Mutations in a nanobody against an arsenical resistance operon repressor

The target was an arsenical resistance operon repressor domain protein from Lactobacillaceae.

Target sequence: MEQDNDQIIKLAKILADPLRFQALNLIKLGRDETCETPVNPDHPTSLCPTDLSHKMGINKTKLDYHLKVMVDNQIIHKYVHGIHTYYAPNLEGLKPLETWILNYK

Starting nanobody, numbered sequentially along the chain: QVQLQESGGGLVQAGGSLRLSCKASGITSSILRTTWYRQAPGKERELVALIIGSSVTITVDSVKGRFTISRDNVQNTVYLEMNNLKPEDTAVYYCNALDRRTGLEYWGQGTQVTVSS

Predicted structure:
Amino acid sequence: MEQDNDQIIKLAKILADPLRFQALNLIKLGRDETCETPVNPDHPTSLCPTDLSHKMGINKTKLDYHLKVMVDNQIIHKYVHGIHTYYAPNLEGLKPLETWILNYK
Amino acid sequence: QVQLQESGGGLVQAGGSLRLSCKASGITSSILRTTWYRQAPGKERELVALIIGSSVTITVDSVKGRFTISRDNVQNTVYLEMNNLKPEDTAVYYCNALDRRTGLEYWGQGTQVTVSS
Repeated sequence: MEQDNDQIIKLAKILADPLRFQALNLIKLGRDETCETPVNPDHPTSLCPTDLSHKMGINKTKLDYHLKVMVDNQIIHKYVHGIHTYYAPNLEGLKPLETWILNYK
Repeated sequence: QVQLQESGGGLVQAGGSLRLSCKASGITSSILRTTWYRQAPGKERELVALIIGSSVTITVDSVKGRFTISRDNVQNTVYLEMNNLKPEDTAVYYCNALDRRTGLEYWGQGTQVTVSS
């Protein structure tokens, strides 16, 4: 319980950044018709940061910083296929926050 | 707000064919993606094929060339055509729809496919 509180606070701080919040929502939706990079056949809905930066209208270097924060905190998964990197949701990563919300709603 | 109903499963001999349907009802205009999954007893659920929008399709290697996914936008139905079926294709097949507007996923109840040797 005490460790869960620290994790909940950390998750909230990470999600409070508008760019990370936007990126996470787009990663949850995943690949769409506008994506130009090759499909990762092992994770076919995962998003390459090239497509994600185009969707968000920000430079890739700025985006990569925010993606690393979310990977390091287990909010998203990073996959490598060929020369490309892909991101997908980690369904377990926000579980502590979900549980906390359900107990207080 | 979206309900999915699978149909078309059944018992079939190895080498045979089946066509599964996933009919969507409710507020379906913003569905981005429909995905077929399958789950055999004692195994984890696995992705089989998906369609993004009306025409971008992806199938996993284990069924490539045998299974085809397609969409009928008038009927709000996604099909999985399964040819040259093998006993290892035996599973409950589920369809899943992702709503672009809400990010919510909806699941059908599943349809059993049994392939006898």

All structures and binding effects below came from computation, not measurement.

Round 1. The nanobody received p.Leu98Val, p.Arg100Asn and p.Leu104Phe in CDR3. Leu98 had packed against target Leu29, Arg100 had formed a salt bridge with target Glu33, and Leu104 had no stable contact. Computed binding went down, so the starting design remained the baseline. Val98 and Phe104 made no lasting contact, and Asn100 only grazed target Leu29. Losing both a charge pair and hydrophobic packing probably outweighed small gains elsewhere.

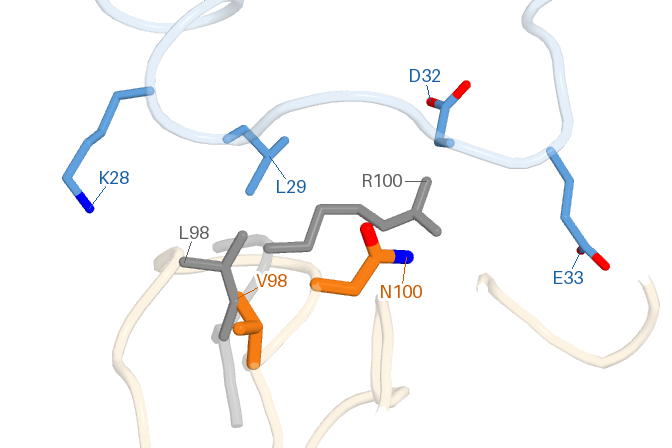
Positions of p.Arg100Asn and p.Leu98Val near target Lys28, Leu29, Asp32 and Glu33, with old side chains gray, new ones orange and target residues blue. Each close-up shows one of several predicted models, with close polar atoms joined by dashes; the discussion ignores those that don't recur across predictions.

Round 2. The mutations were p.Arg33Tyr and p.Arg100His. Arg33, in CDR1, had hydrogen-bonded to the backbone of target Leu29 and rested against target Thr45, while Arg100 had paired with target Glu33. The pair was predicted to destabilize the complex severely. No reliable binding mode emerged, perhaps because neither ring reproduced arginine's reach and charge.

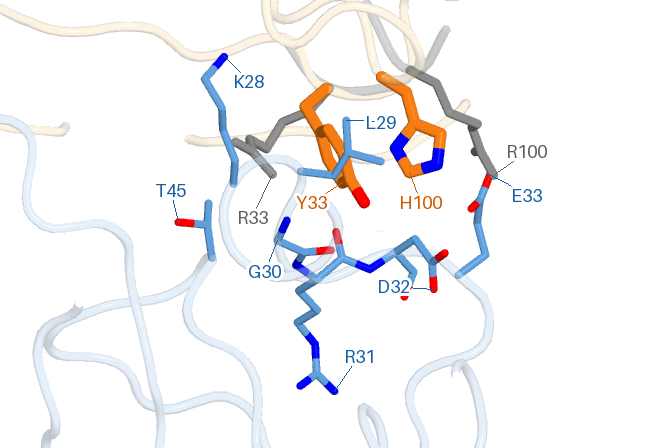
Mutations p.Arg33Tyr and p.Arg100His on the baseline pose, with target Lys28 to Glu33 and Thr45.

Round 3. Two residues touching target Leu29, one at its backbone and one through packing, were changed by p.Arg33Gln and p.Leu98Ile. This was computed to be highly unfavorable, and the nanobody could not be placed with confidence. Glutamine can donate hydrogen bonds but is shorter than arginine and neutral, making it the likelier cause.

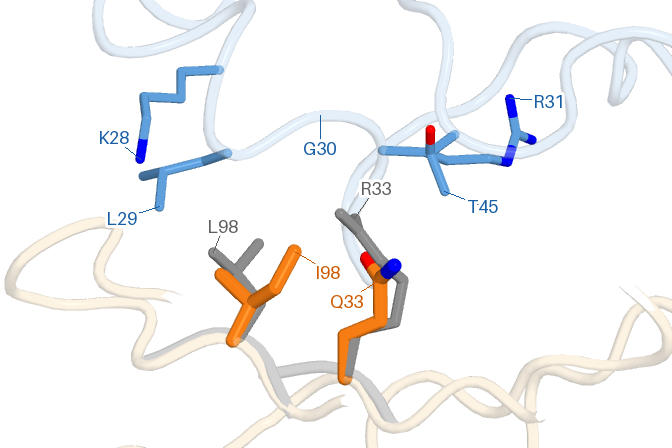
Mutations p.Arg33Gln and p.Leu98Ile on the baseline pose, with target Lys28 to Arg31 and Thr45.

Round 4. CDR2 received p.Leu50Met, p.Ile52Tyr and p.Ile58Phe. Leu50 had touched target Pro44, Ile52 the target loop from Arg31 to Glu33, and Ile58 target Val39 and Pro44. Computed binding went up, and the variant became the baseline. All three positions kept their packing, while Tyr52 added a hydrogen bond to target Arg31 and Phe58 reached target Pro41. Elsewhere, nanobody Leu32 gained contact with target Leu29, and Arg100 a salt bridge with target Asp32. Aromatic rings pack well against proline and may have filled the site better, although the three contributions were not separated.

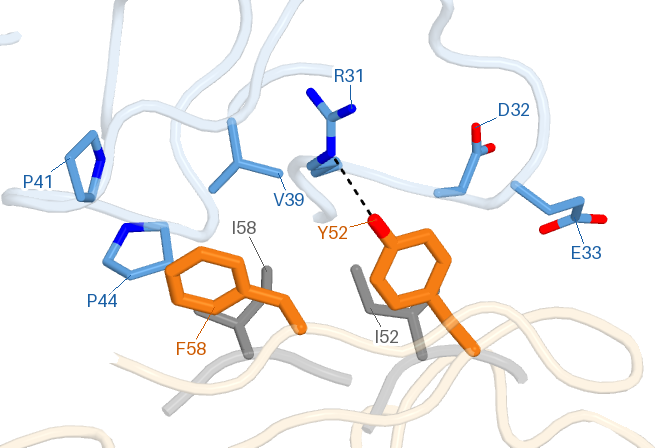
Mutations p.Ile52Tyr and p.Ile58Phe beside target Arg31 to Glu33, Val39, Pro41 and Pro44.

Round 5. This round combined p.Arg33Thr, p.Tyr52Glu and p.Phe58Ile. Arg33 by now bonded to the backbone of both target Leu29 and Arg31, Tyr52 lay along target Arg31 to Glu33, and Phe58 covered target Val39, Pro41 and Pro44. The variant was expected to be a much weaker binder. Its orientation was uncertain; plausibly, threonine could not reach the backbone and glutamate was repelled by the target's acidic loop.

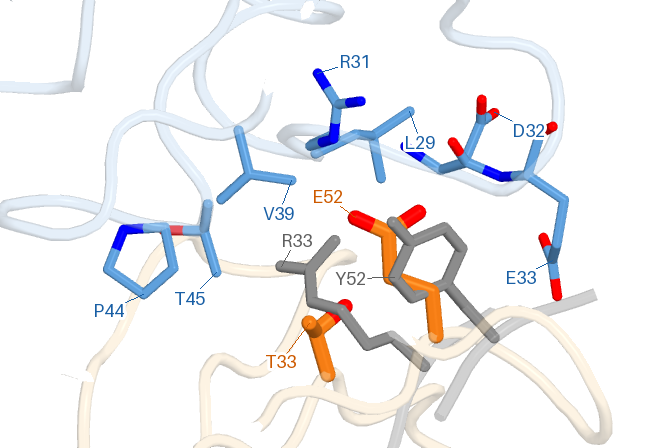
Mutations p.Tyr52Glu and p.Arg33Thr with target Leu29, Arg31 to Glu33, Val39, Pro44 and Thr45.

Round 6. Next came p.Arg33Trp, p.Arg100Met and p.Gly103Tyr. Arg33 had bonded to the target backbone, Arg100 had bridged target Asp32 and Glu33, and the Gly103 backbone had hydrogen-bonded to target Lys28. Computed binding fell sharply, with no dependable pose. Replacing both arginines with uncharged residues probably removed key polar contacts, and tyrosine may have crowded the glycine's site.

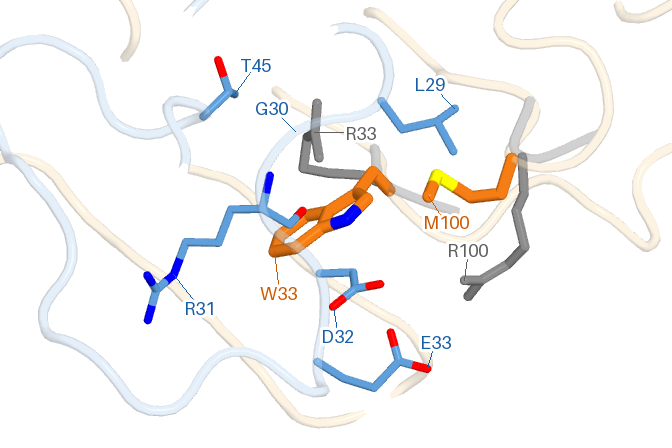
Mutations p.Arg33Trp and p.Arg100Met on the baseline pose, with target Leu29 to Glu33 and Thr45.

Round 7. The mutations p.Met50His and p.Leu98Phe replaced side chains that packed against target Pro44 and Leu29, respectively. They were predicted to destabilize the complex greatly, leaving its geometry unresolved. Rigid rings may have fitted poorly where aliphatic chains had sat, but either mutation could have been responsible.

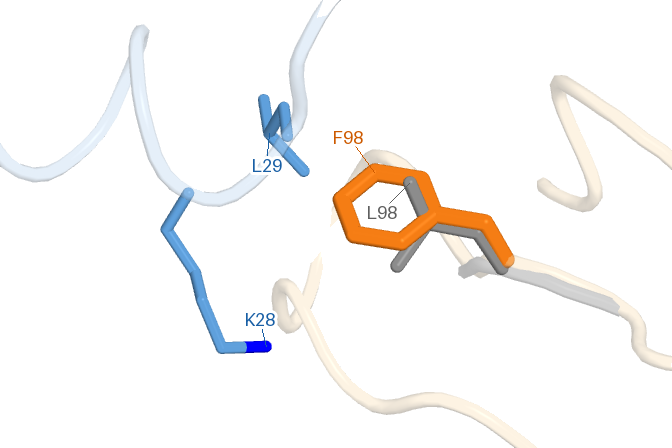
Mutation p.Leu98Phe on the baseline pose, with target Lys28 and Leu29.

Round 8. A single CDR1 mutation, p.Leu32Phe, altered a residue lying against target Leu29 and Asp32. It was computed to be favorable and joined the baseline. Phe32 had the same partners, so the gain presumably came from a broader hydrophobic face covering them more fully.

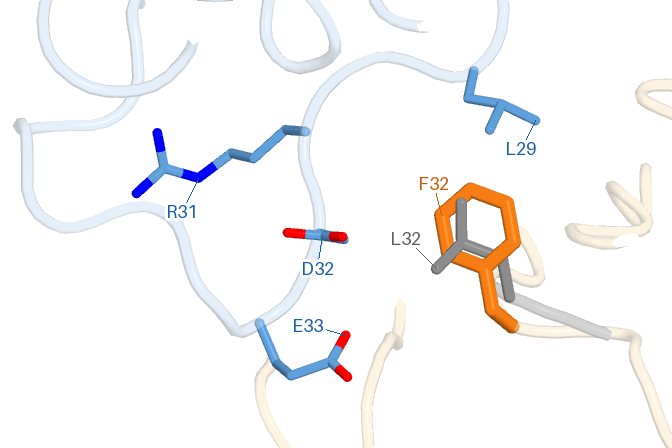
Mutation p.Leu32Phe beside target Leu29 and Arg31 to Glu33.

Round 9. CDR3 received p.Leu98Ile and p.Glu105Asn. Leu98 had packed against target Leu29, and Glu105 had only brushed target Lys28. The variant was expected to be a stronger binder, and both mutations were carried forward. The contacts were unchanged and did not explain the gain. The tolerance of Ile98 did, however, point to p.Arg33Gln as the problem in round 3.

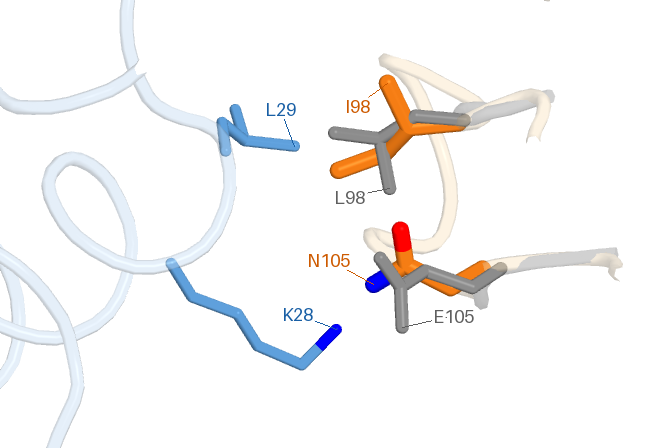
Mutations p.Leu98Ile and p.Glu105Asn near target Lys28 and Leu29.

Round 10. Adjacent CDR1 residues were changed by p.Phe32Ala and p.Arg33Tyr. Phe32 had covered target Leu29 and Asp32, and Arg33 had bonded to the target backbone. The combination was computed to be very unfavorable. No convincing complex formed, probably because packing and hydrogen bonds were withdrawn together.

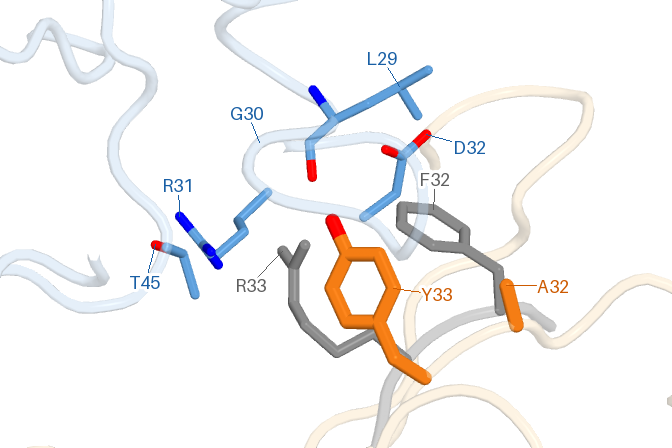
Mutations p.Arg33Tyr and p.Phe32Ala on the baseline pose, with target Leu29 to Asp32 and Thr45.

Round 11. The reversions p.Phe32Leu and p.Phe58Ile removed one ring from target Leu29 and Asp32 and another from target Val39, Pro41 and Pro44. Computed binding went down. Leu32 kept both partners, whereas Ile58 no longer reached target Pro41. This agreed with round 8 and suggested, without isolating it, a benefit from Phe58.

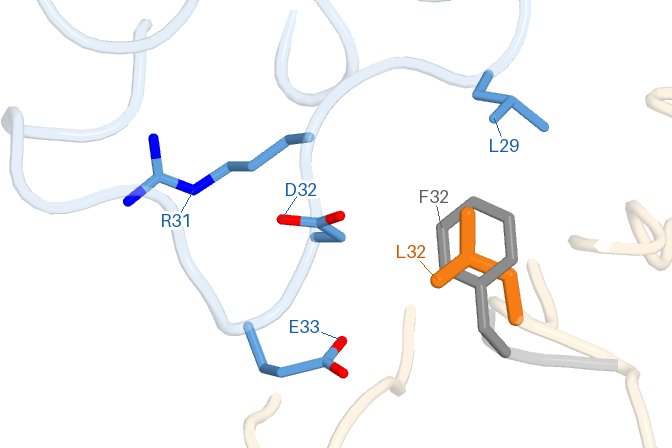
Mutation p.Phe32Leu beside target Leu29 and Arg31 to Glu33.

Round 12. This variant carried p.Arg33Ser, p.Tyr52Asn and p.Leu104Trp. Arg33 and Tyr52 had both hydrogen-bonded to the target loop around Arg31, while Leu104 had skimmed target Lys28. A far weaker binder was expected, and no pose was trustworthy. Serine and asparagine, although polar, were probably too short to replace those contacts.

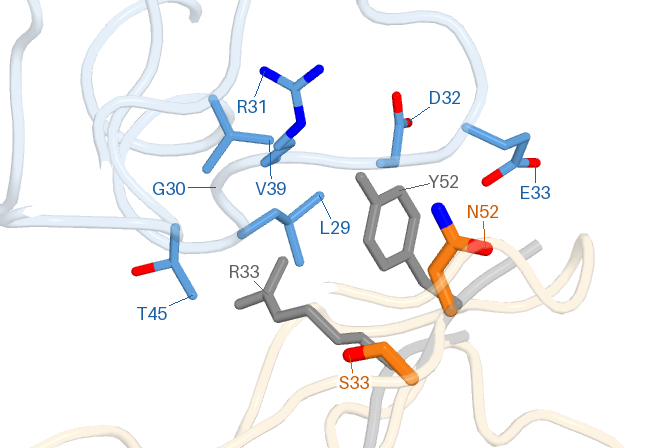
Mutations p.Tyr52Asn and p.Arg33Ser on the baseline pose, with target Leu29 to Glu33, Val39 and Thr45.

Round 13. The mutations were p.Arg101Ser and p.Leu104Val in CDR3. Arg101 had no persistent target contact, and Leu104 only a marginal one with target Lys28. Computed binding was essentially unchanged, and the baseline was retained. Ser101 and Val104 were similarly uninvolved, consistent with positions at the interface's edge.

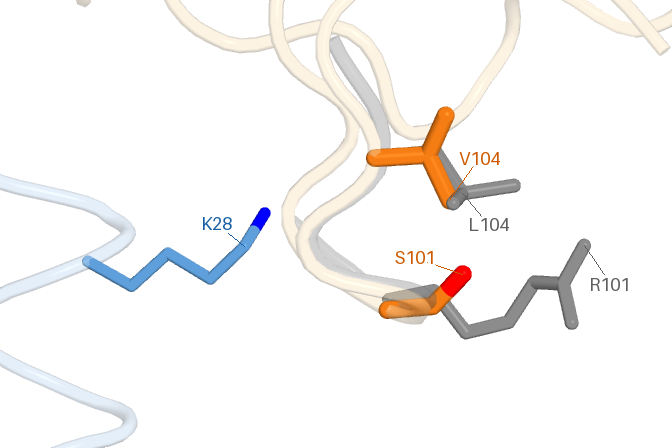
Mutations p.Leu104Val and p.Arg101Ser near target Lys28.

Round 14. On its own, p.Tyr52Gly removed the side chain that bonded to target Arg31 and packed along target Arg31 to Glu33. It was predicted to destabilize the complex severely. No credible binding mode remained, suggesting that this packing was central, although glycine may also have loosened CDR2.

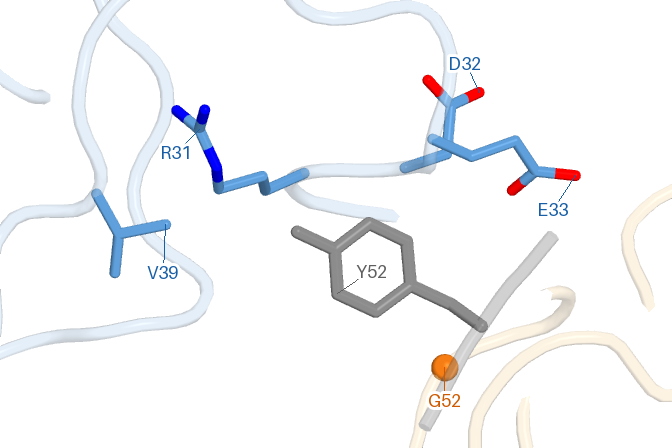
Mutation p.Tyr52Gly with target Arg31 to Glu33 and Val39.

Round 15. The pair p.Phe32Arg and p.Tyr52Ile replaced the rings lying against target Leu29 and Asp32 and along target Arg31 to Glu33. Computed binding dropped steeply. Arg32 gave up its packing and formed a salt bridge with target Glu33, while nanobody Arg100 lost its own bridge to that residue. Ile52 still packed but made no hydrogen bond. The added charge thus appeared to displace an existing interaction at the cost of hydrophobic contact.

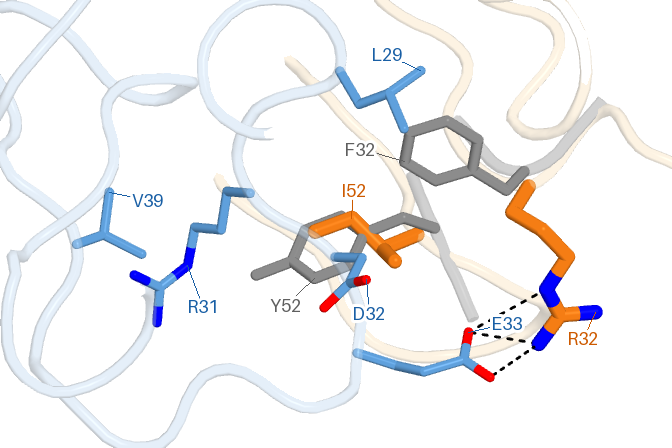
Mutations p.Tyr52Ile and p.Phe32Arg with target Leu29, Arg31 to Glu33 and Val39.

Round 16. The mutation p.Tyr52Thr put a smaller hydroxyl-bearing residue in place of the ring along target Arg31 to Glu33. This was computed to be strongly unfavorable, and the pose became unreliable. A hydroxyl alone was evidently insufficient; since the larger isoleucine had supported a pose, hydrophobic bulk probably mattered.

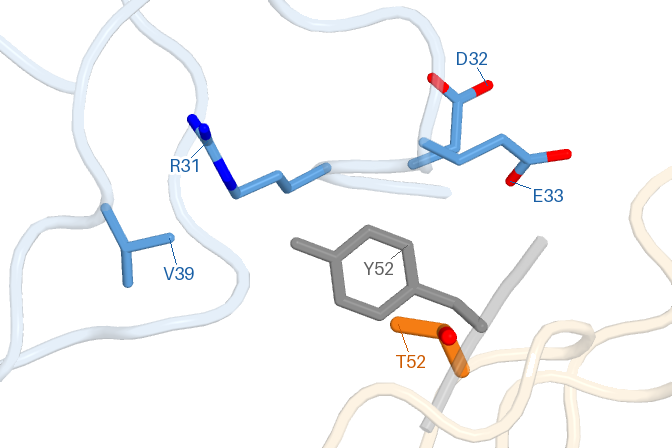
Mutation p.Tyr52Thr with target Arg31 to Glu33 and Val39.

Round 17. Alone, p.Arg33Leu replaced the residue that bonded to the backbone of target Leu29 and Arg31 and leaned on target Thr45. The variant was expected to be a much weaker binder and could not be positioned reliably. Leucine's side chain cannot hydrogen-bond, and since every polar replacement had also come with a lost pose, arginine's length and guanidinium group both seemed important.

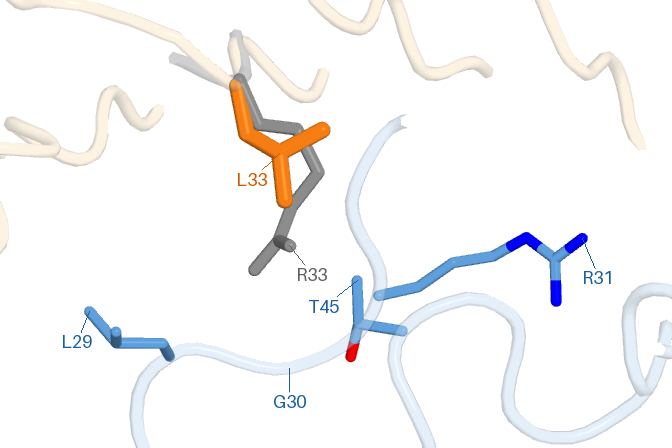
Mutation p.Arg33Leu on the baseline pose, with target Leu29 to Arg31 and Thr45.

Round 18. The mutations p.Gly53Glu in CDR2 and p.Leu104Ile changed residues in slight contact with target Glu33 and Lys28, respectively. They were predicted to destabilize the complex. Glu53 sat close to the like-charged target Glu33, and although nanobody Ser54 gained packing there, Tyr52 lost its hydrogen bond to target Arg31. Ile104 remained marginal, so charge repulsion was the likelier cause.

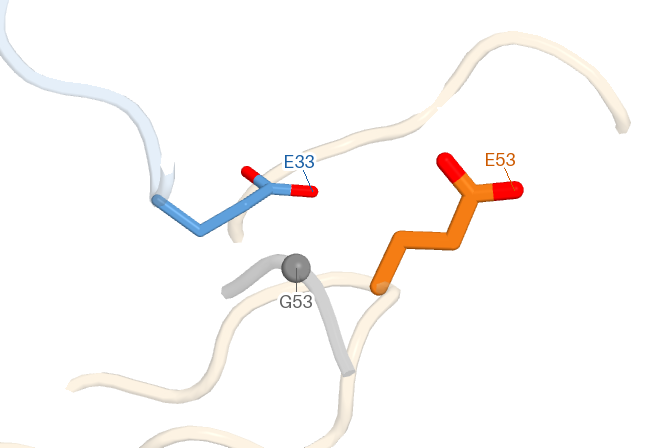
Mutation p.Gly53Glu beside target Glu33.

Round 19. The single mutation p.Arg101Ser changed a residue with no stable target contact. It was computed to be about neutral and was not adopted. Ser101 also made no steady contact, suggesting that a positive charge helped only where it met a partner.

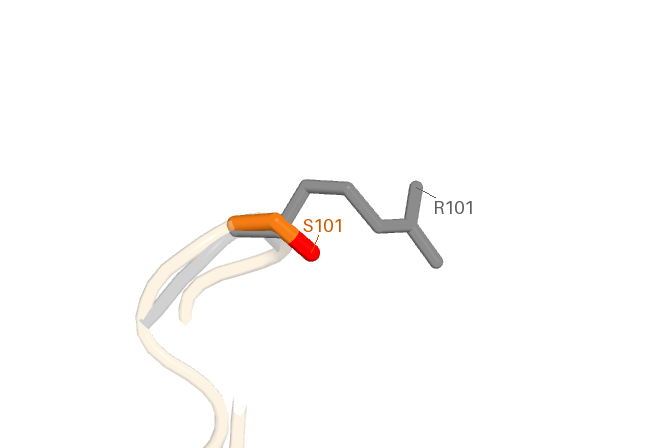
Mutation p.Arg101Ser, with no target residue close enough to be drawn.

The best design was that of round 9, carrying p.Leu32Phe, p.Leu50Met, p.Ile52Tyr, p.Ile58Phe, p.Leu98Ile and p.Glu105Asn. It had a confidently modelled interface and was expected to be a much stronger binder than the starting nanobody.

Final sequence: QVQLQESGGGLVQAGGSLRLSCKASGITSSIFRTTWYRQAPGKERELVAMIYGSSVTFTVDSVKGRFTISRDNVQNTVYLEMNNLKPEDTAVYYCNAIDRRTGLNYWGQGTQVTVSS

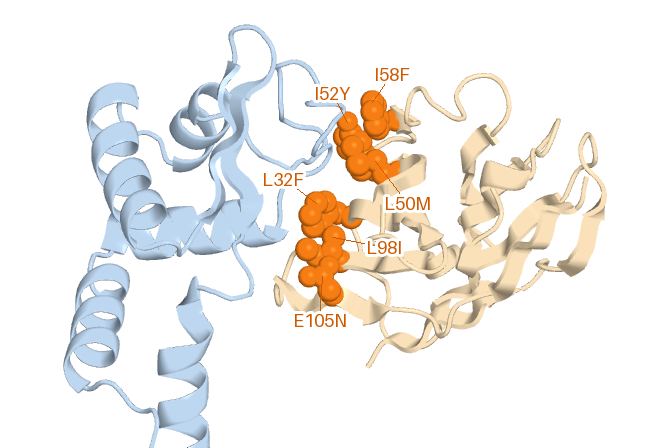
The final complex, with the target pale blue, the nanobody pale orange and side chains differing from the start as orange spheres.

Overall, the predictions favored two nanobody arginines: Arg33 for the backbone of target Leu29 and Arg31, and Arg100 for acidic target Asp32 and Glu33. They also favored aromatic side chains, with Phe32 over target Leu29 and Asp32, Tyr52 along target Arg31 to Glu33 and, less certainly, Phe58 against target Val39, Pro41 and Pro44. Aliphatic residues suited the remaining packing sites, with Ile98 on target Leu29 and Met50 and framework Leu47 on target Pro44, while the Gly103 backbone held target Lys28. Nanobody positions 101 and 104 appeared tolerant. The predictions disfavored replacing Arg33, shrinking Tyr52 and placing acidic residues beside target Glu33, as well as variants with a charge at nanobody position 32 or rings at both 50 and 98.